The target is a haloacid dehalogenase from Bacteria, and the sequence shown may be one domain of it.

Target: MQVVIFDFYGVIYNPLTSQPTAGLREFVELLNAQAVHCGVASSTQSSTIETFLQEHGLDSYFPVVIGSDKVTRIKPDPECYRAVAKAYTVQPADCIVIDDSLDAVAEAKQAGFETVFFGNDLDSFEKIATLLKL

Starting minibinder, the first incumbent: NDDDEDDSPNGREIRRLRRILRILAKQFKAVMEGLDRIETILKKQLRGSSDDEEREEIRALIRITRKLKLFFHALFAPIFRLILRRIKELKEAL

This is the structural model for those sequences.
Amino acid sequence: MQVVIFDFYGVIYNPLTSQPTAGLREFVELLNAQAVHCGVASSTQSSTIETFLQEHGLDSYFPVVIGSDKVTRIKPDPECYRAVAKAYTVQPADCIVIDDSLDAVAEAKQAGFETVFFGNDLDSFEKIATLLKL
Amino acid sequence: NDDDEDDSPNGREIRRLRRILRILAKQFKAVMEGLDRIETILKKQLRGSSDDEEREEIRALIRITRKLKLFFHALFAPIFRLILRRIKELKEAL
Repeated sequence: MQVVIFDFYGVIYNPLTSQPTAGLREFVELLNAQAVHCGVASSTQSSTIETFLQEHGLDSYFPVVIGSDKVTRIKPDPECYRAVAKAYTVQPADCIVIDDSLDAVAEAKQAGFETVFFGNDLDSFEKIATLLKL
Repeated sequence: NDDDEDDSPNGREIRRLRRILRILAKQFKAVMEGLDRIETILKKQLRGSSDDEEREEIRALIRITRKLKLFFHALFAPIFRLILRRIKELKEAL
């Protein structure tokens, strides 16, 4: 595992509170301690994502942000995930996609990414960290 | 989450309200991402336009799209707060 690729709305951004999802900062800190890179792949504009990350002091953890403005095809097309992988010079198989949309997760898996569906039994970053043995 | 195993009337209502929150959060995500998609398309059209009048029309549509994003944010936020407050009240009554 070399790269973790995060969705924005529903993963980084909690719609219920308009704040970062609880546990996100701790999770990305664990990833950085393991030399695992983080990126964002979203159908949201990059400027929206970057502004939110800056406002919450999270921007240094996400140097690669691929929003809707950086791709020709939005989700569930896997182009945005591939763009993050390309930016880090890794293959899809070296990445884990965390996304709360079932069709996006399915298409990412078809494109060769490892995937985590954010929801149901894996609805917190603490649970995902346990799954990934972090 | 933490009340998913409670089978009392309050526990059942908490689970129902959490399902509603999940549905509404998905609808919010779809609306916001859809408006961002429209804005992305408009920004691409703007970059490809050399006609001043066409460019100004595209800029006006971008401004409307941004206003719609603000509107839906303001619409959903109090609904989330009301449901979260009700869940808190039911948990405290357990």

Every structure and every effect described here is computed, scored at the predicted interface, and none has been measured.

## Mutant 1: K29, E33 and E39

Annotation for the binder: K29→R, E33→M and E39→D, all on helix 1, are predicted to make it bind the target far worse. The incumbent stays. Its K29 forms salt bridges with the target's D7 and D100 and hydrogen-bonds to the backbone of Y9. E33 lies against Y9 and S43, with its negative charge near the target's D7, and E39 hydrogen-bonds to Q45. The mutant has no trustworthy modelled placement, so its new contacts cannot be read. R29 and D39 keep their charges, which suggests that charge alone may not satisfy these positions.

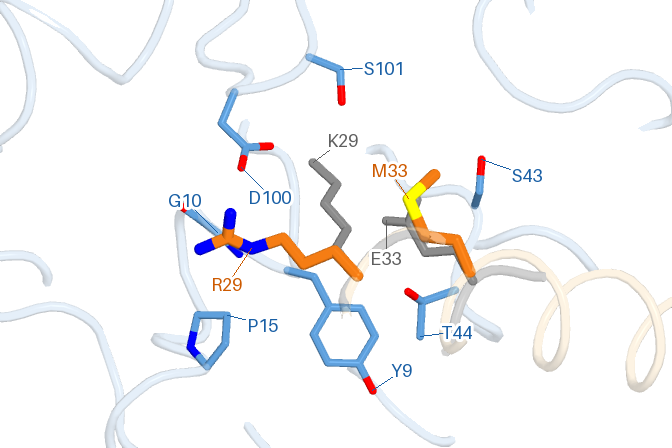
K29→R and E33→M laid onto the earlier design's pose, near target residues Y9, S43 and D100, with the old side chains gray, the new ones orange and the target blue. Dashes in these pictures mark polar contacts in a single prediction; the discussion ignores those that don't recur across predictions.

## Mutant 2: L21, K26 and L84

With L21→V and K26→R on helix 1 and L84→A on helix 2, the binder may well bind the target far less avidly, by prediction. The incumbent stays. V21 still rests on the target's L16, but A84 hardly reaches that leucine, which L84 had covered. K26 had made a salt bridge with D100 and a hydrogen bond to its backbone; R26 holds no lasting contact. Elsewhere, A25 loses P15 and K29 loses its hydrogen bond to the backbone of Y9. Alanine's smaller side chain probably explains the weaker cover over L16, but the three changes cannot be separated.

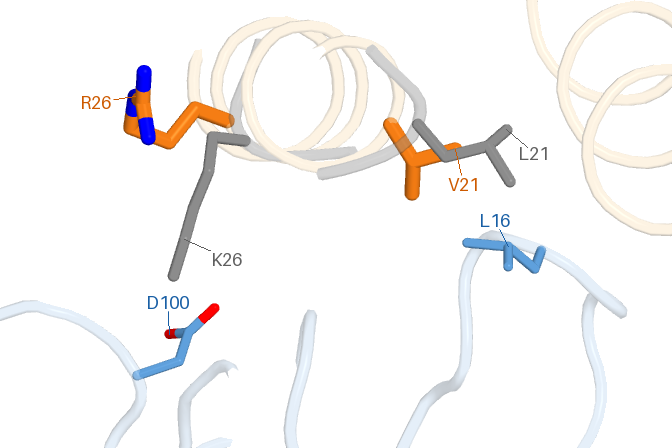
L21→V and K26→R, with target residues L16 and D100.

## Mutant 3: K26, D36 and R37

Mutant: K26→R, D36→N, R37→E; predicted classification: strongly affinity-reducing. The incumbent stays. All three residues sit on helix 1. K26 pairs with the target's D100, D36 lies against T44 and Q45 and hydrogen-bonds to Q45, and R37 rests on I74. The model no longer settles on a reliable placement, so what replaces these contacts is unknown. E37 swaps a positive charge for a negative one beside greasy I74, a plausible cost, though its share of the loss is not isolated.

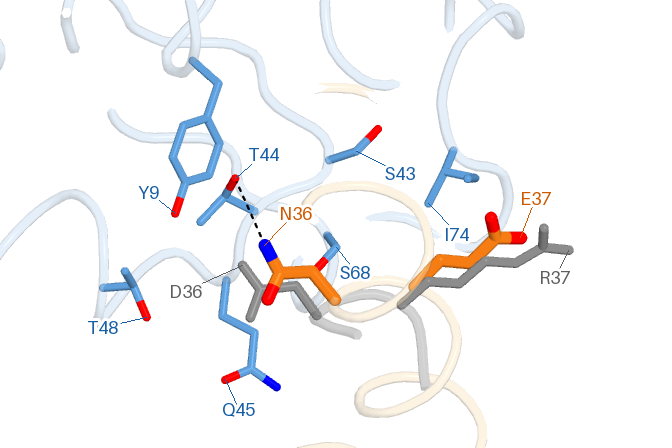
D36→N and R37→E, with target residues T44, Q45 and I74 among those drawn.

## Mutant 4: F28, E33 and R37

Annotation for the binder: F28→R, E33→P and R37→L, all on helix 1, are predicted to make it bind the target far worse. The incumbent stays. F28 had laid its ring against the target's Y9, Y13 and P15, E33 had touched Y9 and S43, and R37 had covered I74. None of the replacements has a dependable modelled position. Proline tends to break a helix when placed within one, so P33 may disturb its neighbors too. That leaves L37 without a fair test of its own.

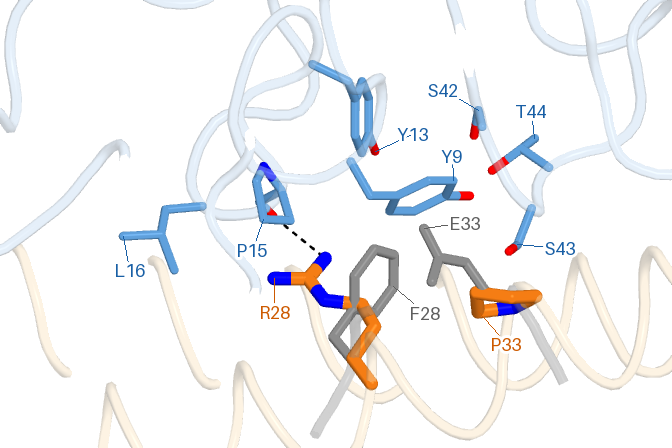
F28→R and E33→P, with target residues Y9, Y13, P15 and S43 among those drawn.

## Mutant 5: R37

With R37→Y on helix 1, the binder may well bind the target more avidly, by prediction. This mutant becomes the incumbent. Y37 rests on the target's I74, just as R37 did. Nearby, D36 gains a hydrogen bond to T48 and loses the one to the side chain of Q45, while keeping the one to Q45's backbone. This change stands alone, so the predicted gain belongs to it. A likely reason is that an aromatic ring suits a hydrophobic isoleucine better than a charged side chain does.

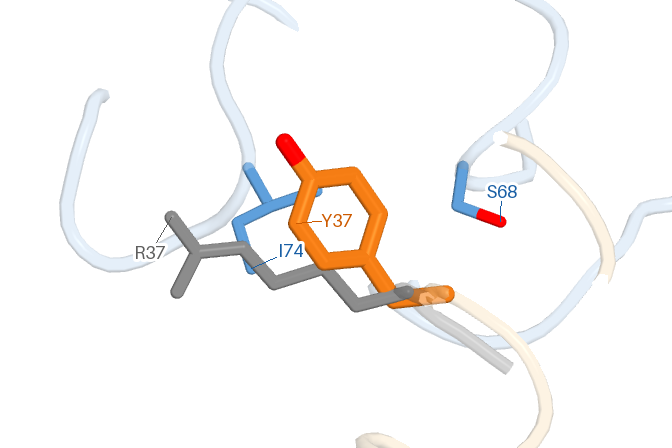
R37→Y, with target residues S68 and I74.

## Mutant 6: L21, K29 and E33

Mutant: L21→F, K29→N, E33→D; predicted classification: strongly affinity-reducing. The incumbent stays. On helix 1, L21 covers the target's L16, K29 bridges D7 and D100, and E33 touches Y9 and S43. With the changes, the predicted complex loses its certainty and no new contacts can be trusted. Asparagine is neutral, so N29 cannot form salt bridges with the two aspartates, which is one likely cost. How much F21 or D33 adds is not shown.

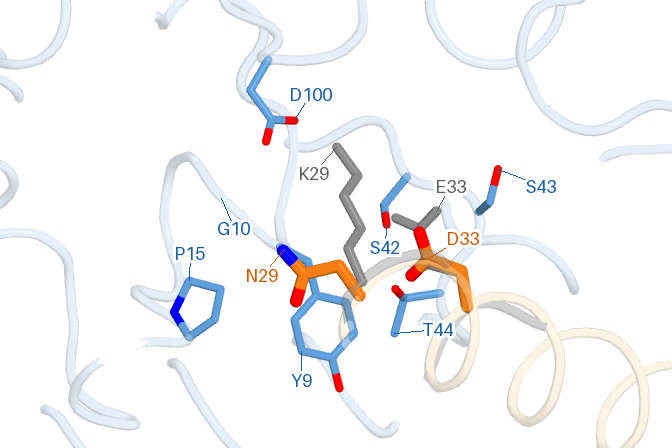
K29→N and E33→D laid onto the earlier design's pose, with target residues Y9, S43 and D100 among those drawn.

## Mutant 7: K29, E33 and E39

Annotation for the binder: K29→R, E33→Y and E39→S, all on helix 1, are predicted to make it bind the target far worse. The incumbent stays. The old contacts are K29 with the target's D7, Y9 and D100, E33 with Y9 and S43, and E39 with Q45. The new ones cannot be judged, because the model is unsure where the binder sits. Y33 removes the negative charge beside D7, yet the prediction still falls, so relieving that repulsion evidently does not rescue this combination.

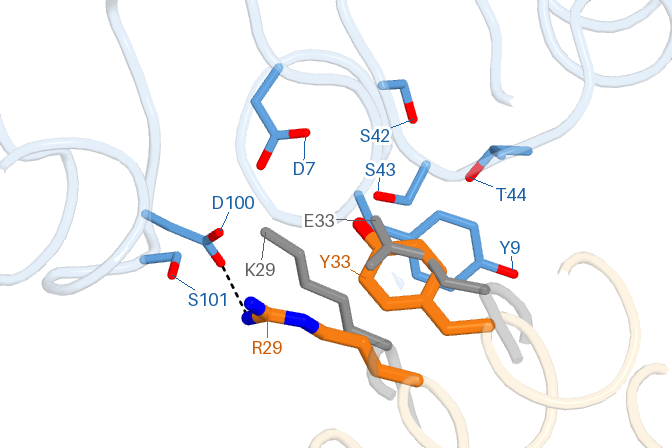
K29→R and E33→Y, with target residues D7, Y9, S43 and D100 among those drawn.

## Mutant 8: K29, M32 and L84

With K29→P and M32→P on helix 1 and L84→P on helix 2, the binder may well bind the target far less avidly, by prediction. The incumbent stays. K29 had bridged the target's D7 and D100, M32 had rested on Y9, and L84 on L16. No reliable arrangement survives in the model. Proline fits poorly inside a helix, so three of them probably disrupt the binder's shape as well as removing the side chains that met the target.

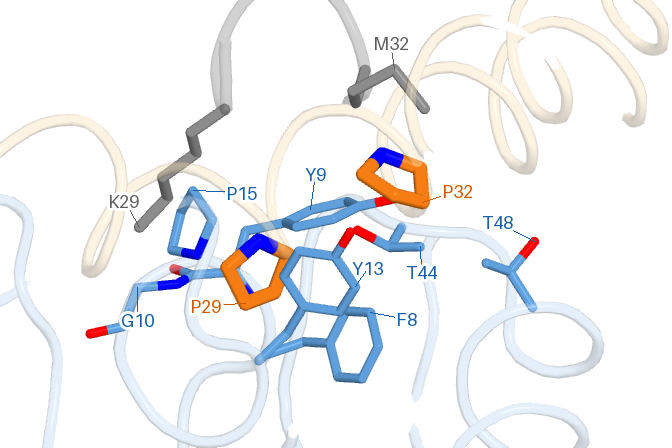
K29→P and M32→P laid onto the earlier design's pose, with target residues Y9, Y13 and P15 among those drawn.

## Mutant 9: D36, E39 and F80

Mutant: D36→N, E39→L, F80→Q; predicted classification: strongly affinity-reducing. The incumbent stays. On helix 1, D36 hydrogen-bonds to the target's T48 and to the backbone of Q45, and E39 hydrogen-bonds to Q45. On helix 2, F80 covers P15 and L16. The mutant's placement is too uncertain to show what follows. Q80 puts a polar side chain where an aromatic ring had met two hydrophobic residues, a plausible cost, but the changes at 36 and 39 may matter as much.

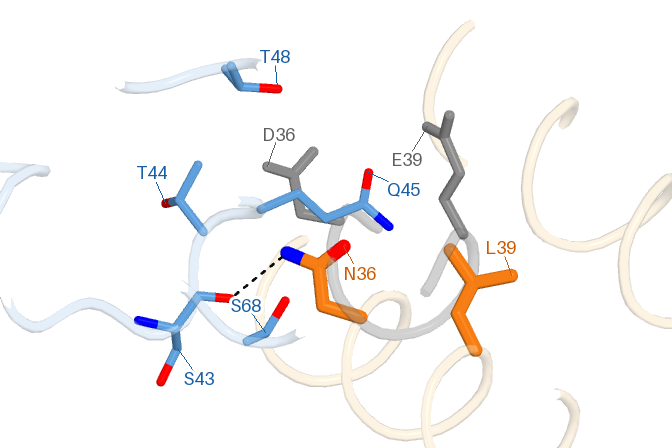
D36→N and E39→L, with target residues T44, Q45 and T48 among those drawn.

## Mutant 10: A25

Annotation for the binder: A25→S on helix 1 is predicted to make it bind the target worse. The incumbent stays. S25 still rests on the target's P15, as A25 did, and D36 even gains a hydrogen bond to Q45. The contact count therefore does not explain the drop. Since this change stands alone, the loss belongs to it, and the likeliest reason is that a polar hydroxyl suits the hydrophobic proline less than alanine's methyl does.

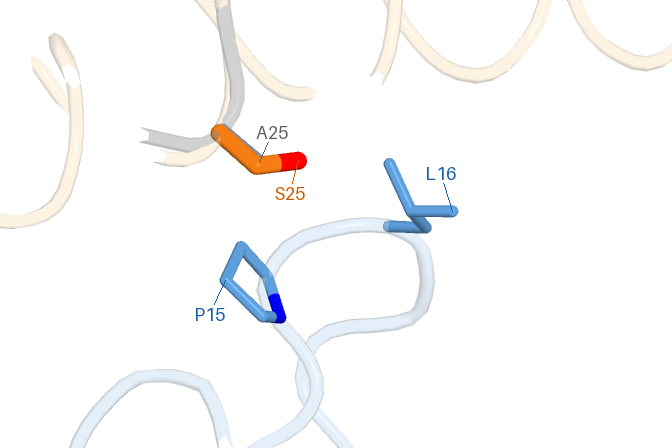
A25→S, with target residues P15 and L16.

## Mutant 11: A25, F28 and L84

With A25→G and F28→L on helix 1 and L84→M on helix 2, the binder may well bind the target far less avidly, by prediction. The incumbent stays. Here the modelled placement holds, so the contacts can be compared. G25 scarcely meets the target's P15. L28 loses Y13 and only grazes Y9 and P15, where F28 had lain firmly. M84 still covers L16. D36 trades its hydrogen bond to T48 for one to Q45. The smaller side chains at 25 and 28 probably leave the area around P15 poorly covered.

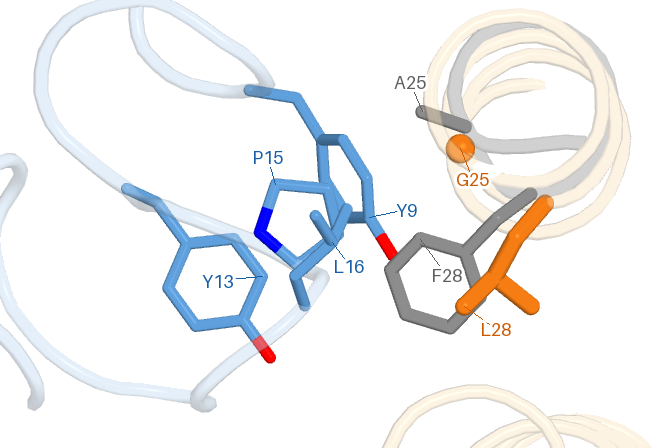
A25→G and F28→L, with target residues Y9, Y13, P15 and L16.

## Mutant 12: D36, K44 and F72

Mutant: D36→S, K44→R, F72→Y; predicted classification: affinity-enhancing. This mutant becomes the incumbent. On helix 1, S36 touches only the target's T44, giving up D36's hydrogen bonds to Q45 and T48. K44 had no lasting contact, whereas R44 hydrogen-bonds to the backbone of S68 and V71. Y72, on helix 2, stays clear of the target, as F72 did. E39 and K43 lose their hydrogen bonds to Q45, and T40 leaves D69. R44's new bonds may outweigh these losses, but no single change can be credited.

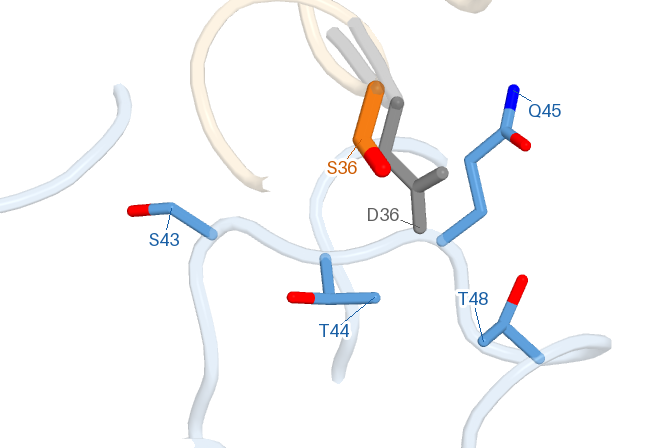
D36→S, with target residues S43, T44, Q45 and T48.

## Mutant 13: R66

Annotation for the binder: R66→Q on helix 2 is predicted to make it bind the target no differently. The incumbent stays. Neither R66 nor Q66 has a lasting contact with the target. The one shift is at H73, also on helix 2, which loses a hydrogen bond to the target's S18. Removing a positive charge away from the interface probably matters little here.

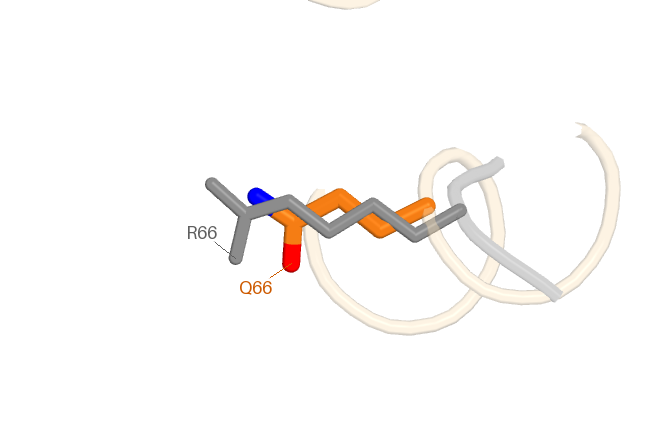
R66→Q, with no target residue close enough to be drawn.

## Mutant 14: E5, T40 and I41

With E5→V in the loop before helix 1, and T40→V and I41→Q on that helix, the binder may well bind the target more avidly, by prediction. This mutant becomes the incumbent. T40 had hydrogen-bonded to the target's Q45 and S68; V40 instead lies against Q45, S68 and D69. Positions 5 and 41 touch nothing before or after. Around them, S36 trades its contact with T44 for a hydrogen bond to the backbone of Q45, and E39 and K43 hydrogen-bond to Q45 again. These regained bonds may help, but the three changes are not separated.

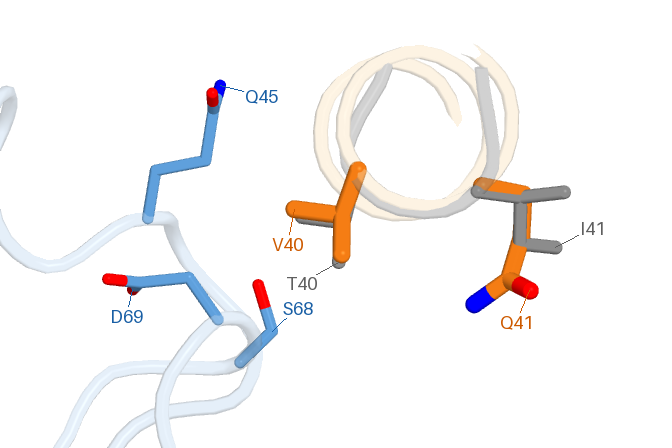
T40→V and I41→Q, with target residues Q45, S68 and D69.

## Mutant 15: D3, E54 and L82

Mutant: D3→S, E54→N, L82→T; predicted classification: affinity-neutral. The incumbent stays. D3, in the opening loop, only grazes the target's K127, and S3 does not reach it. Positions 54 and 82, on helix 2, are clear of the target with either residue. D3 and K127 carry opposite charges, but their contact was probably too slight for its loss to show.

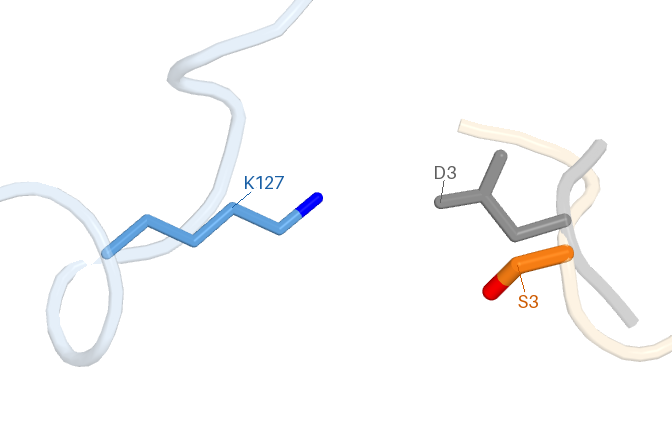
D3→S, with target residue K127.

## Mutant 16: N10, D51 and R85

Annotation for the binder: N10→D on helix 1, D51→S in the loop between the helices and R85→K on helix 2 are predicted to make it bind the target no differently. The incumbent stays. None of the three positions holds a lasting contact with the target, before or after. Two of the changes alter charge, but away from the interface that seems to count for little.

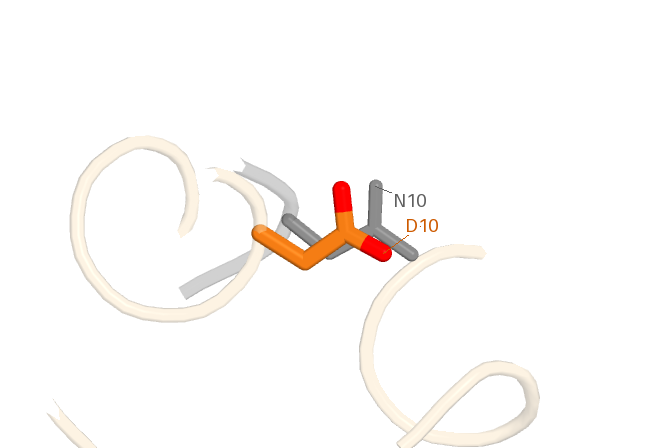
N10→D, with no target residue close enough to be drawn.

## Mutant 17: N1, E33 and V40

With N1→L in the opening loop and E33→P and V40→A on helix 1, the binder may well bind the target far less avidly, by prediction. The incumbent stays. N1 had rested on the target's D123, E33 on Y9 and S43, and V40 on Q45, S68 and D69. The mutant's position on the target cannot be modelled with any assurance. A proline within helix 1 is again a likely source of trouble, though A40 also offers less surface than V40.

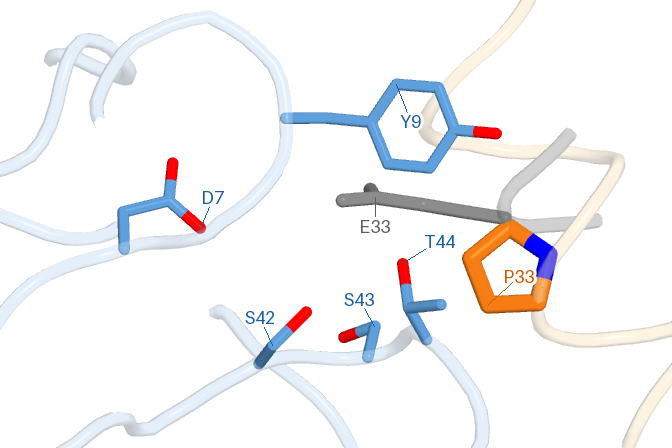
E33→P, with target residues D7, Y9, S42, S43 and T44.

## Mutant 18: L82

Mutant: L82→T; predicted classification: affinity-neutral. The incumbent stays. This helix 2 position does not meet the target with either residue. Threonine is smaller and more polar than leucine, but with no contact at stake, the swap probably has little to act on.

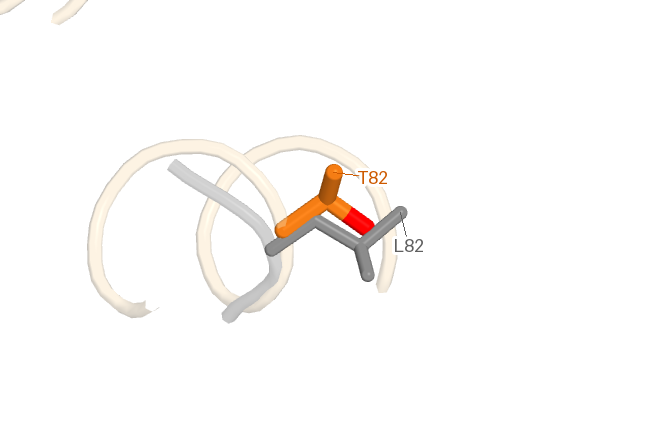
L82→T, with no target residue close enough to be drawn.

## The best design

The best design overall is the incumbent that arose with E5→V, T40→V and I41→Q. It also carries R37→Y, D36→S, K44→R and F72→Y, and it is predicted to bind far better than the starting design.

Best design: NDDDVDDSPNGREIRRLRRILRILAKQFKAVMEGLSYIEVQLKRQLRGSSDDEEREEIRALIRITRKLKLFYHALFAPIFRLILRRIKELKEAL

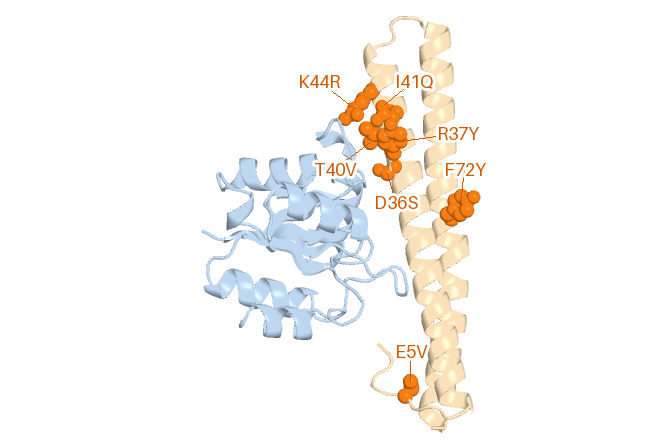
The whole final complex, with the target pale blue, the binder pale orange and the side chains that differ from the start shown as orange spheres.

## What this target wants from a binder

The predictions favor a binder whose helix 1 carries most of the interface, with helix 2 closing over one edge. Around the target's Y9, P15 and L16 they favor hydrophobic side chains: L21, A25, F28 and M32 on helix 1, F80 and L84 on helix 2. Serine at 25 is the clearest warning, since it was tried alone. The evidence at the other positions comes from combined changes.

Near the target's D7 and D100, the predictions favor lysine at 26 and 29. Arginine has the same charge, yet every combination containing it at either position fell far behind. E33 sits close to D7 despite their matching charges, and no combination that replaced it did well, though it was never tested alone.

Over I74, tyrosine at 37 is the best-supported improvement, because it was tested by itself. Around Q45 and S68, the final design pairs serine at 36 and valine at 40 with E39 and K43, which hydrogen-bond to Q45, while R44 reaches the backbone of V71. The changes at 36, 40 and 44 arrived in groups, so their separate worth is open.

The predictions advise against proline within the helices, and against small or polar replacements where the binder covers P15 and L16. Positions that never touch the target, such as 66 and 82, appear free to vary with little effect on predicted binding.